# Editing a nanobody against a bacterial peptidase A2 domain-containing protein

The target is a bacterial peptidase A2 domain-containing protein.

Target sequence: MSIEFPLRQKRTPFGLVSDPKIPVTIRLLRGDRRYYFLLDTGADFSLAPRRLAHQVGLDWEQLRASQVIGVEQRGVNARVGRLPIRVGPLDFTVRCFFVDALRTPFILGRADFLDHLILHIDPSARRIILDDIP

Starting nanobody, numbered sequentially rather than by an antibody scheme: QVQLQESGGGLVQAGGSLRLSCAASGNISSIVYMGWYRQAPGKERELVAGIFLFGSTKYADSVKGRFTISRDNAKNTVYLQMNSLKPEDTAVYYCAVATYNSAGPPNEPDYWGQGTQVTVSS

Here is the predicted structure of the unmutated complex.
């Protein structure tokens, strides 16, 4: 099975670059909401801001504490839990680090997601294809 | 803490039907996945059917087209409709749930019911 999304571009001070984000539906306590997550083959696990954990109804104190190891800095507090997501017509549950820092990105990583599919990023066709989904 | 209570097991002739129920109570808002598992004598416990928070389902190959999992969110109850039963379906059937609060692999159950016996006679 495959799912297709548009590959958009973002403007940087050095020109346009591809921006491989896809819409992801998350069930919040208040209702379902769509978030754009960056597809990141360099991330072991998915990431989201701490506020998302609260909005889905997780008890922050019951989540397992951990730290997110970044390229530049260490010691950013995070907690790990399971995050149900809907991508197109398909449902996934991914282990997600909820990061207690300002400006935390929404990231889909390898564990529980990218490791289970074939990712095509096609800038000439302006398409993202998630393929060979079981 | 989630409590699971199965019901609906019993003895049935081959070709017959049963409907299993699993009522969840306690911290039900933490549930991200519910599934039915079975264990026959001398065999390992295996997944039969699962249902995700958003409603997608998955099935073991051996039951596809015969069994249907469904959920009633108002009652916090998941069902397994078992049609065209075979003697090979004889097992103890367990309801199980996975919750938000685990760092383990997704959909690995955290809480299990006590099980209900299904026996299919030839």
């Amino acid at each position: 099975m495959s799912i297709e999304f548009p590959l958009r571009q973002k403007r940087t001070p050095f020109g346009l670059v591809s921006d491989p984000k896809i819409p992801v539906t998350i069930r919040l306590l208040r209702g379902d909401r769509r978030y754009y997550f960056l597809l990141d083959t360099g991330a072991d696990f998915s990431l989201a801001p701490r506020r998302l954990a609260h909005q889905v109804g997780l008890d922050w104190e019951q989540l397992r504490a951990s730290q997110v190891i970044g390229v530049e800095q260490r010691g950013v507090n995070a907690r790990v839990g399971r995050l149900p997501i809907r991508v197109g017509p398909l449902d996934f549950t991914v282990r997600c680090f909820f990061v207690d820092a300002l400006r935390t990105p929404f990231i889909l990583g390898r564990a529980d997601f990218l490791d289970h599919l074939i990712l095509h990023i096609d800038p000439s066709a302006r398409r993202i294809i998630l393929d060979d989904i079981p | 803490q989630v409590q699971l209570q199965e019901s609906g097991g019993g003895l049935v002739q081959a070709g017959g039907s049963l409907r299993l129920s699993c009522a969840a109570s306690g911290n039900i808002s933490s549930i991200v996945y519910m599934g039915w598992y079975r264990q026959a004598p001398g065999k390992e416990r295996e997944l039969v059917a699962g249902i995700f928070l958003f409603g997608s389902t998955k099935y073991a190959d051996s039951v596809k087209g015969r069994f249907t999992i469904s959920r009633d969110n108002a009652k916090n109850t998941v069902y397994l409709q078992m049609n065209s039963l075979k003697p090979e379906d004889t097992a103890v059937y367990y309801c199980a749930v996975a919750t938000y609060n685990s760092a383990g692999p997704p959909n690995e159950p955290d809480y299990w019911g006590q099980g209900t016996q299904v026996t299919v006679s030839s």

All structures and binding changes here are computed predictions, not experimental observations.

## Step 1: Glu108

The nanobody gets glutamine in place of Glu108, a CDR3 residue whose backbone hydrogen-bonds to the target's Arg82. The edit is predicted to be neutral, and the starting design remains the baseline. The bond persists, probably because it does not need the side chain's charge.

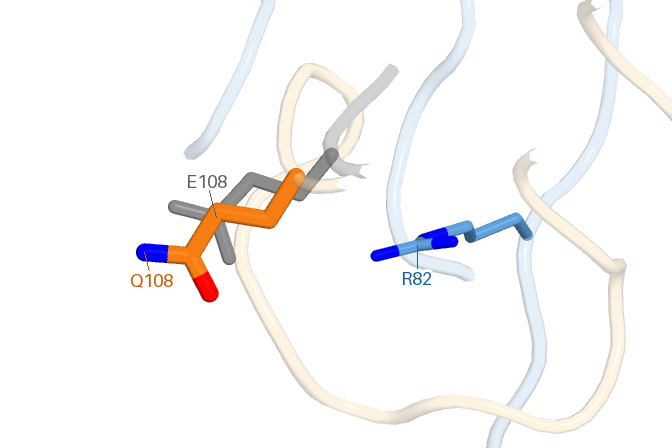
Glutamine (orange) in place of Glu108 (gray), with the target's Arg82 in blue. Throughout, dashed lines are the polar contacts of just the one model drawn; the text counts only contacts that most of the models share.

## Step 2: Ser102

Tyrosine goes in place of Ser102, which rests against and hydrogen-bonds to the target's Arg82 from CDR3. The design ranks lower and is dropped. Tyrosine loses both interactions and only grazes target Gly81, while binder Ala103 leaves target Val80. The ring may be too large for the space serine occupies.

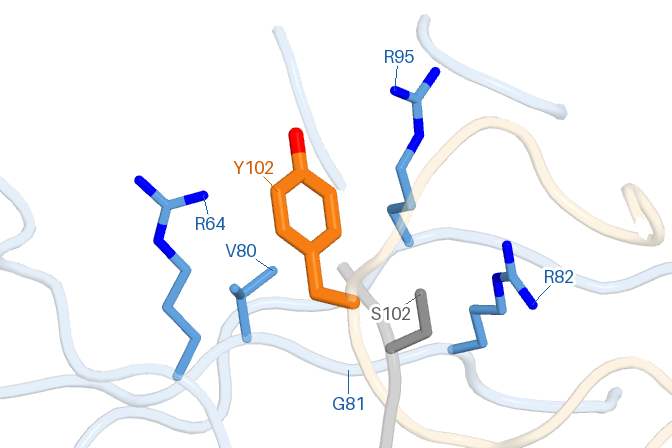
Tyrosine in place of Ser102, with target Val80, Gly81 and Arg82.

## Step 3: Phe52 and Tyr100

This step puts methionine in place of Phe52 in CDR2 and glutamine in place of Tyr100 in CDR3. Phe52 touches target Asp91. Tyr100 lies against target Val56, Leu58 and Pro84 and pairs backbone to backbone with Arg82.

The predicted effect is positive, and both edits enter the baseline. Met52 reaches target Phe92 as well as Asp91. Gln100 gives up only Val56 and adds a hydrogen bond to Arg82's backbone, though binder Ser102 loses its bond to that arginine. Flexible side chains may fit better than rings here, but neither edit can be credited alone.

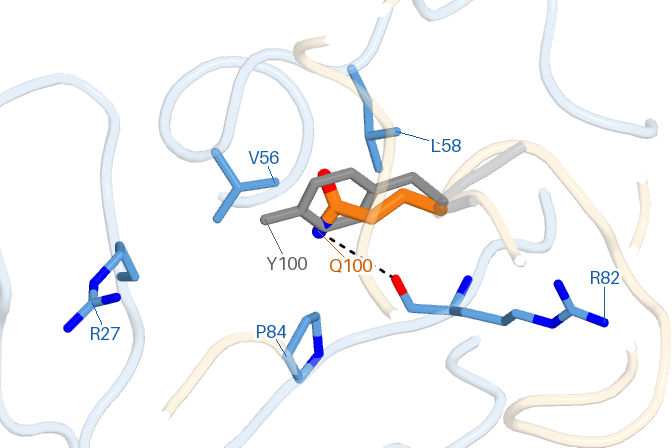
Glutamine in place of Tyr100, with target Val56, Leu58, Arg82 and Pro84.

## Step 4: Phe54 and Ala103

Next come glutamine in place of Phe54 and threonine in place of Ala103. In CDR2, Phe54 nestles among target Thr25, Ile26, Arg27, Pro84, Ile85, Arg86 and Asp91, its backbone bonded to Arg86. In CDR3, Ala103 touches target Val80.

The design ranks far lower, and neither edit is kept. No reliable bound arrangement emerges, so new contacts cannot be read. Losing the well-surrounded ring is the likely cause, although this pair cannot establish that.

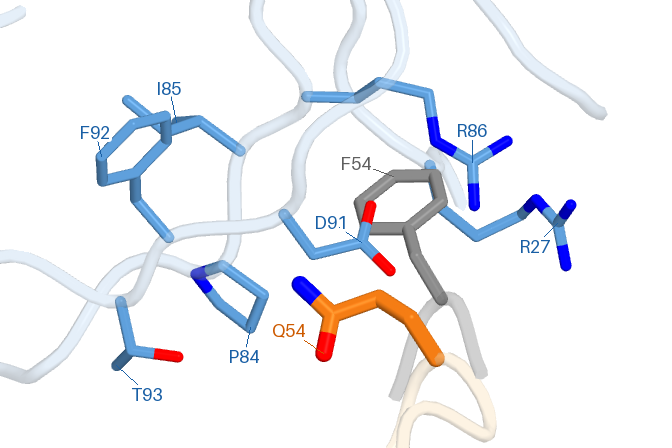
Glutamine in place of Phe54, with target Arg27, Pro84, Ile85, Arg86 and Asp91.

## Step 5: Phe54

The sole edit is histidine in place of Phe54, whose ring spans the target strands carrying Arg27 and Pro84. It is predicted to be strongly deleterious and is discarded. Again the nanobody cannot be placed with confidence. Histidine is aromatic but smaller and more polar, which suggests that this site needs hydrophobic bulk.

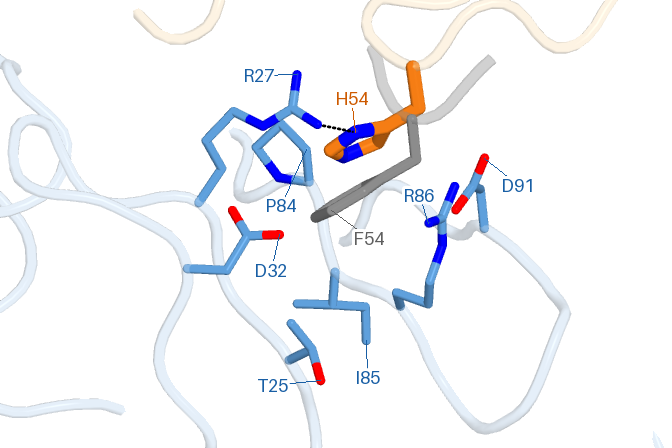
Histidine in place of Phe54, with target Thr25, Arg27, Pro84 and Arg86.

## Step 6: Gln100 and Pro106

CDR3 takes tryptophan in place of Gln100 and glutamine in place of Pro106. Gln100 touches target Leu58 and Pro84 and bonds to Arg82's backbone; Pro106 sits against target Thr93, Arg95 and Asp112.

The predicted effect is negative, so the baseline stands. Trp100 retains Leu58 and the backbone pairing but loses Pro84 and the side-chain bond. Gln106 keeps Asp112 and hydrogen-bonds to target Arg82 and His116. Nearby, binder Asn107 gains a bond to Thr93, while Ser102 and Ala103 lose their packing. The new polar contacts apparently do not make up for the lost fit.

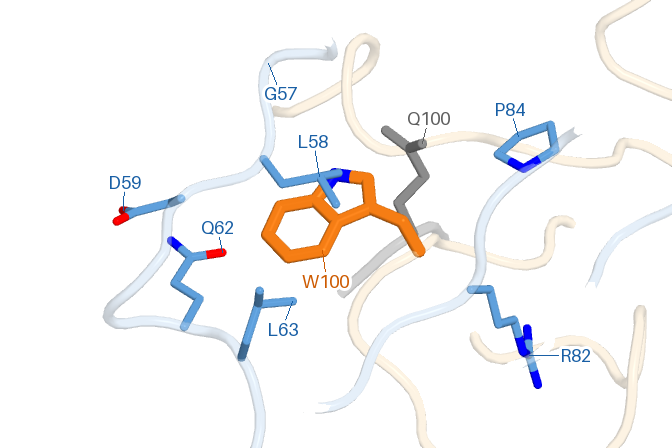
Tryptophan in place of Gln100, with target Leu58, Arg82 and Pro84.

## Step 7: Ser56 and Glu108

The edits are glycine in place of Ser56 in CDR2 and isoleucine in place of Glu108 in CDR3. Ser56 leans on target Asp91, bonding through both side chain and backbone; Glu108's backbone bonds to target Arg82.

The pair ranks lower and is set aside. Both backbone bonds survive, but serine's hydroxyl bond and packing vanish, and binder Met52 loses target Phe92. A looser hold around Asp91 is a plausible cause, though isoleucine may contribute.

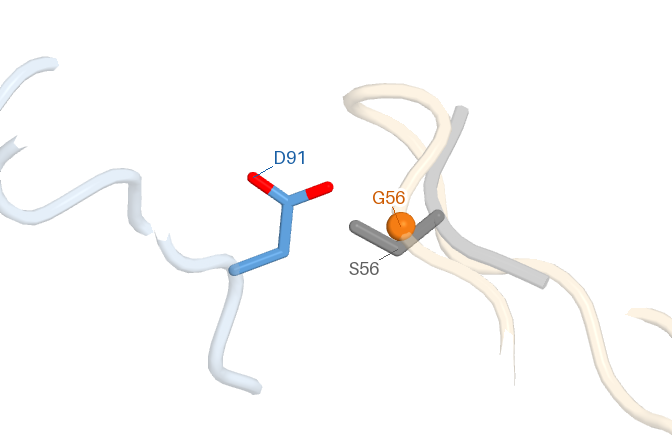
Glycine in place of Ser56, with target Asp91.

## Step 8: Asn101

Serine goes in place of Asn101, a CDR3 residue that only brushes target Leu58, Gln62, Leu63 and Val80. The predicted effect is neutral, and asparagine stays. Serine makes similarly faint contacts, suggesting that this position contributes little. Binder Gln100 loses its side-chain bond to target Arg82 at no evident cost.

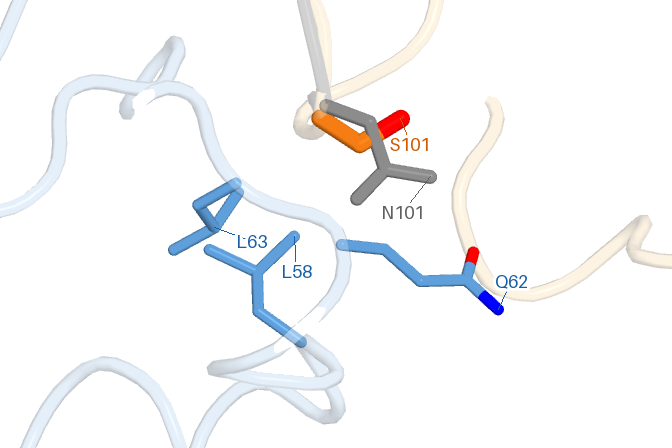
Serine in place of Asn101, with target Leu58, Gln62 and Leu63.

## Step 9: Val32

CDR1 receives isoleucine in place of Val32, which touches target Pro84. The edit is predicted to be beneficial and joins the baseline. Ile32 keeps Pro84 and also reaches target Arg82. Its extra carbon probably fills a small gap while preserving valine's branched, hydrophobic character.

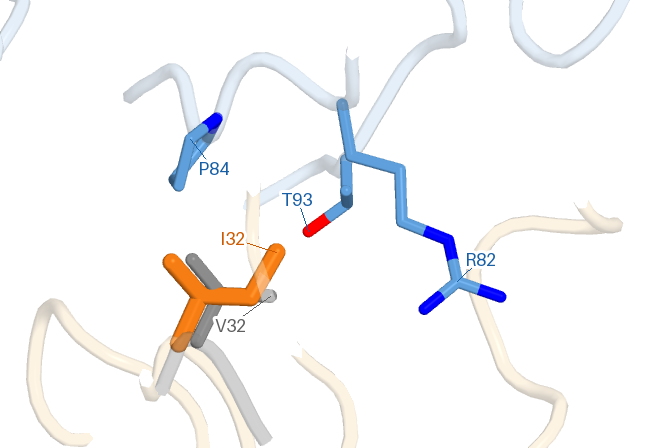
Isoleucine in place of Val32, with target Arg82, Pro84 and Thr93.

## Step 10: Asn107

This step tries aspartate in place of Asn107, a CDR3 residue with no lasting target contact in the baseline. The design ranks lower, so asparagine remains. Aspartate finds no steady partner either, and the contacts do not explain the result.

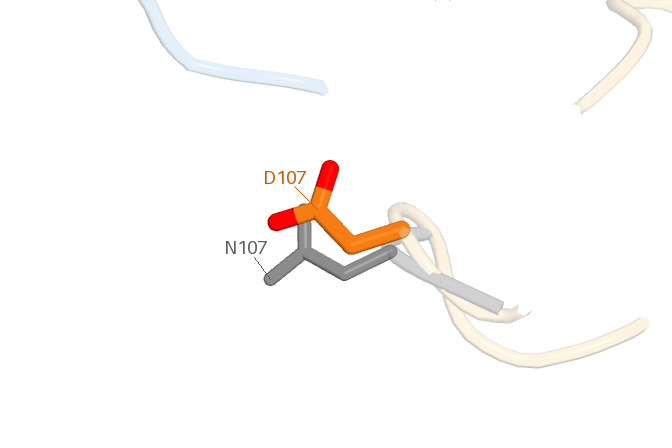
Aspartate in place of the nanobody's Asn107.

## Step 11: Thr99

Tryptophan goes in place of Thr99, whose backbone in CDR3 hydrogen-bonds to target Arg82. It is predicted to be deleterious and is not kept. The bond is unchanged, so the contacts give no reason; perhaps the large ring crowds the loop.

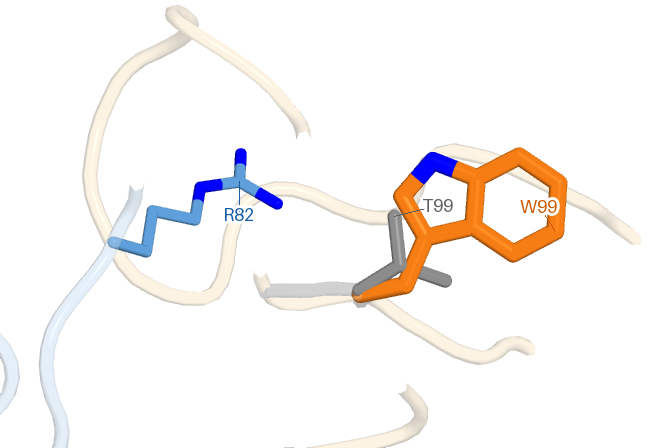
Tryptophan in place of Thr99, with target Arg82.

## Step 12: Met34

The edit is lysine in place of Met34, a CDR1 residue without consistent target contact. The design ranks higher and becomes the baseline. Lys34 does not engage the target either. Elsewhere, framework Arg71 comes near the like-charged target Arg27, and binder Gln100 loses its side-chain bond to target Arg82. Neither change explains the gain.

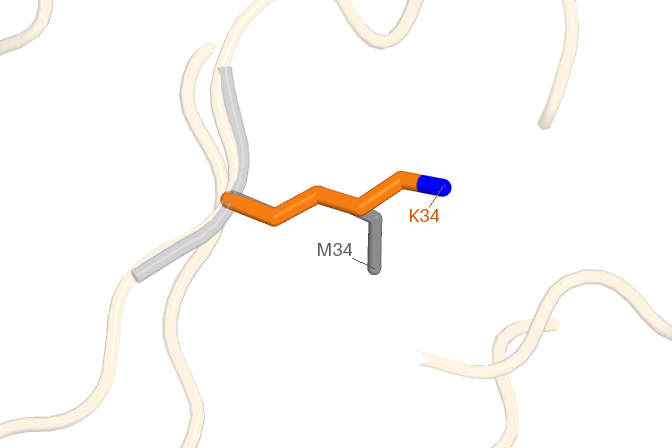
Lysine in place of the nanobody's Met34.

## Step 13: Asn101

Serine in place of Asn101 returns on the updated baseline, where the asparagine skims target Leu58 and Leu63. It again ranks about level and is not adopted. Serine lightly touches those residues and target Val80, while binder Gln100 meets target Val56 and recovers its bond to Arg82. That bond seems to come and go with little consequence.

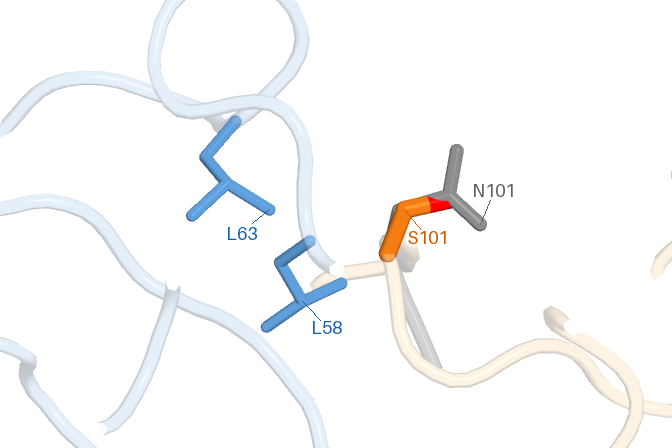
Serine in place of Asn101, with target Leu58 and Leu63.

## Step 14: Thr99 and Ala103

CDR3 gets isoleucine in place of Thr99 and proline in place of Ala103. Thr99's backbone bonds to target Arg82, and Ala103 lies against target Arg64 and Val80.

The pair is predicted to be neutral, leaving the baseline unchanged. Both new residues preserve those contacts. Binder Gln100 gains the same contacts as in step 13, while Ser102 slips off Arg82. Moderately sized replacements appear tolerable, unless their effects cancel.

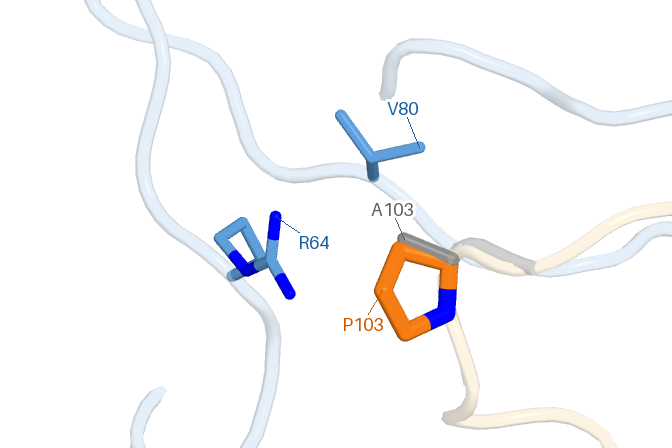
Proline in place of Ala103, with target Arg64 and Val80.

## Step 15: Ser102 and Pro105

This step puts arginine in place of Ser102 and leucine in place of Pro105, both in CDR3. Ser102 rests on target Arg82, and Pro105's backbone bonds to it.

The predicted effect is negative, and both edits are dropped. Leu105 keeps the bond, but Arg102 hardly reaches target Gly81 and Arg82. A long, positive side chain may sit poorly beside another arginine, and losing proline may also loosen the loop.

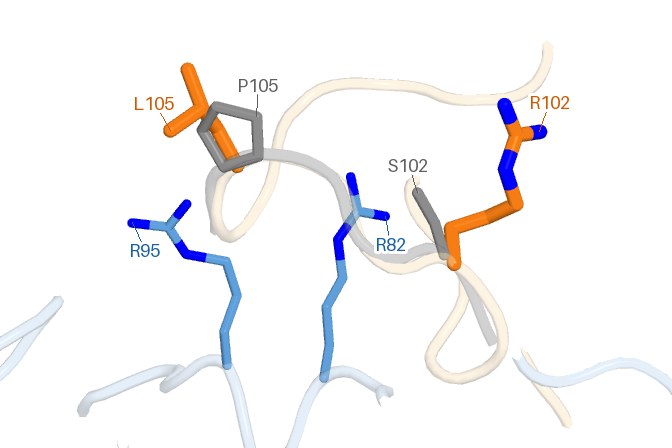
Arginine in place of Ser102 and leucine in place of Pro105, with target Arg82 and Arg95.

## What this target wants

The best design carries Ile32, Lys34, Met52 and Gln100. It ranks far higher than the start, with a confidently predicted interface.

Final nanobody: QVQLQESGGGLVQAGGSLRLSCAASGNISSIIYKGWYRQAPGKERELVAGIMLFGSTKYADSVKGRFTISRDNAKNTVYLQMNSLKPEDTAVYYCAVATQNSAGPPNEPDYWGQGTQVTVSS

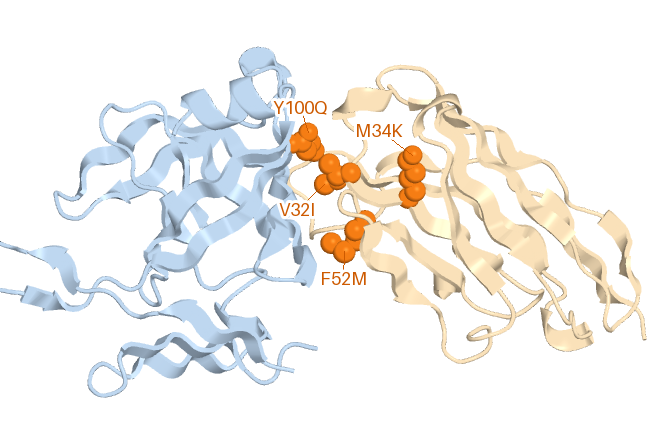
The final complex, with the target pale blue, the nanobody pale orange and its edited side chains as orange spheres.

The predictions favor a CDR2 anchored on the target's strands by Phe54, where even histidine is very costly. Beside it, Leu53 holds target Arg27 and Pro84, and Ser56 offers a hydroxyl to target Asp91. In CDR1, the slightly larger hydrophobic Ile32 is preferred to valine. Met52 and Gln100 are favored as a pair over the original aromatics, and Lys34 helps for reasons the contacts do not reveal.

In CDR3, the favored designs surround target Arg82 with backbone hydrogen bonds from positions 99, 100, 104, 105 and 108 and a salt bridge from the unedited Asp110, while Pro106 packs nearby. Position 102 appears best kept small, and positions 101 and 108 accept mild polar swaps. The predictions argue against polar replacements for Phe54, tryptophan at 99, bulk at 102 and aspartate at 107.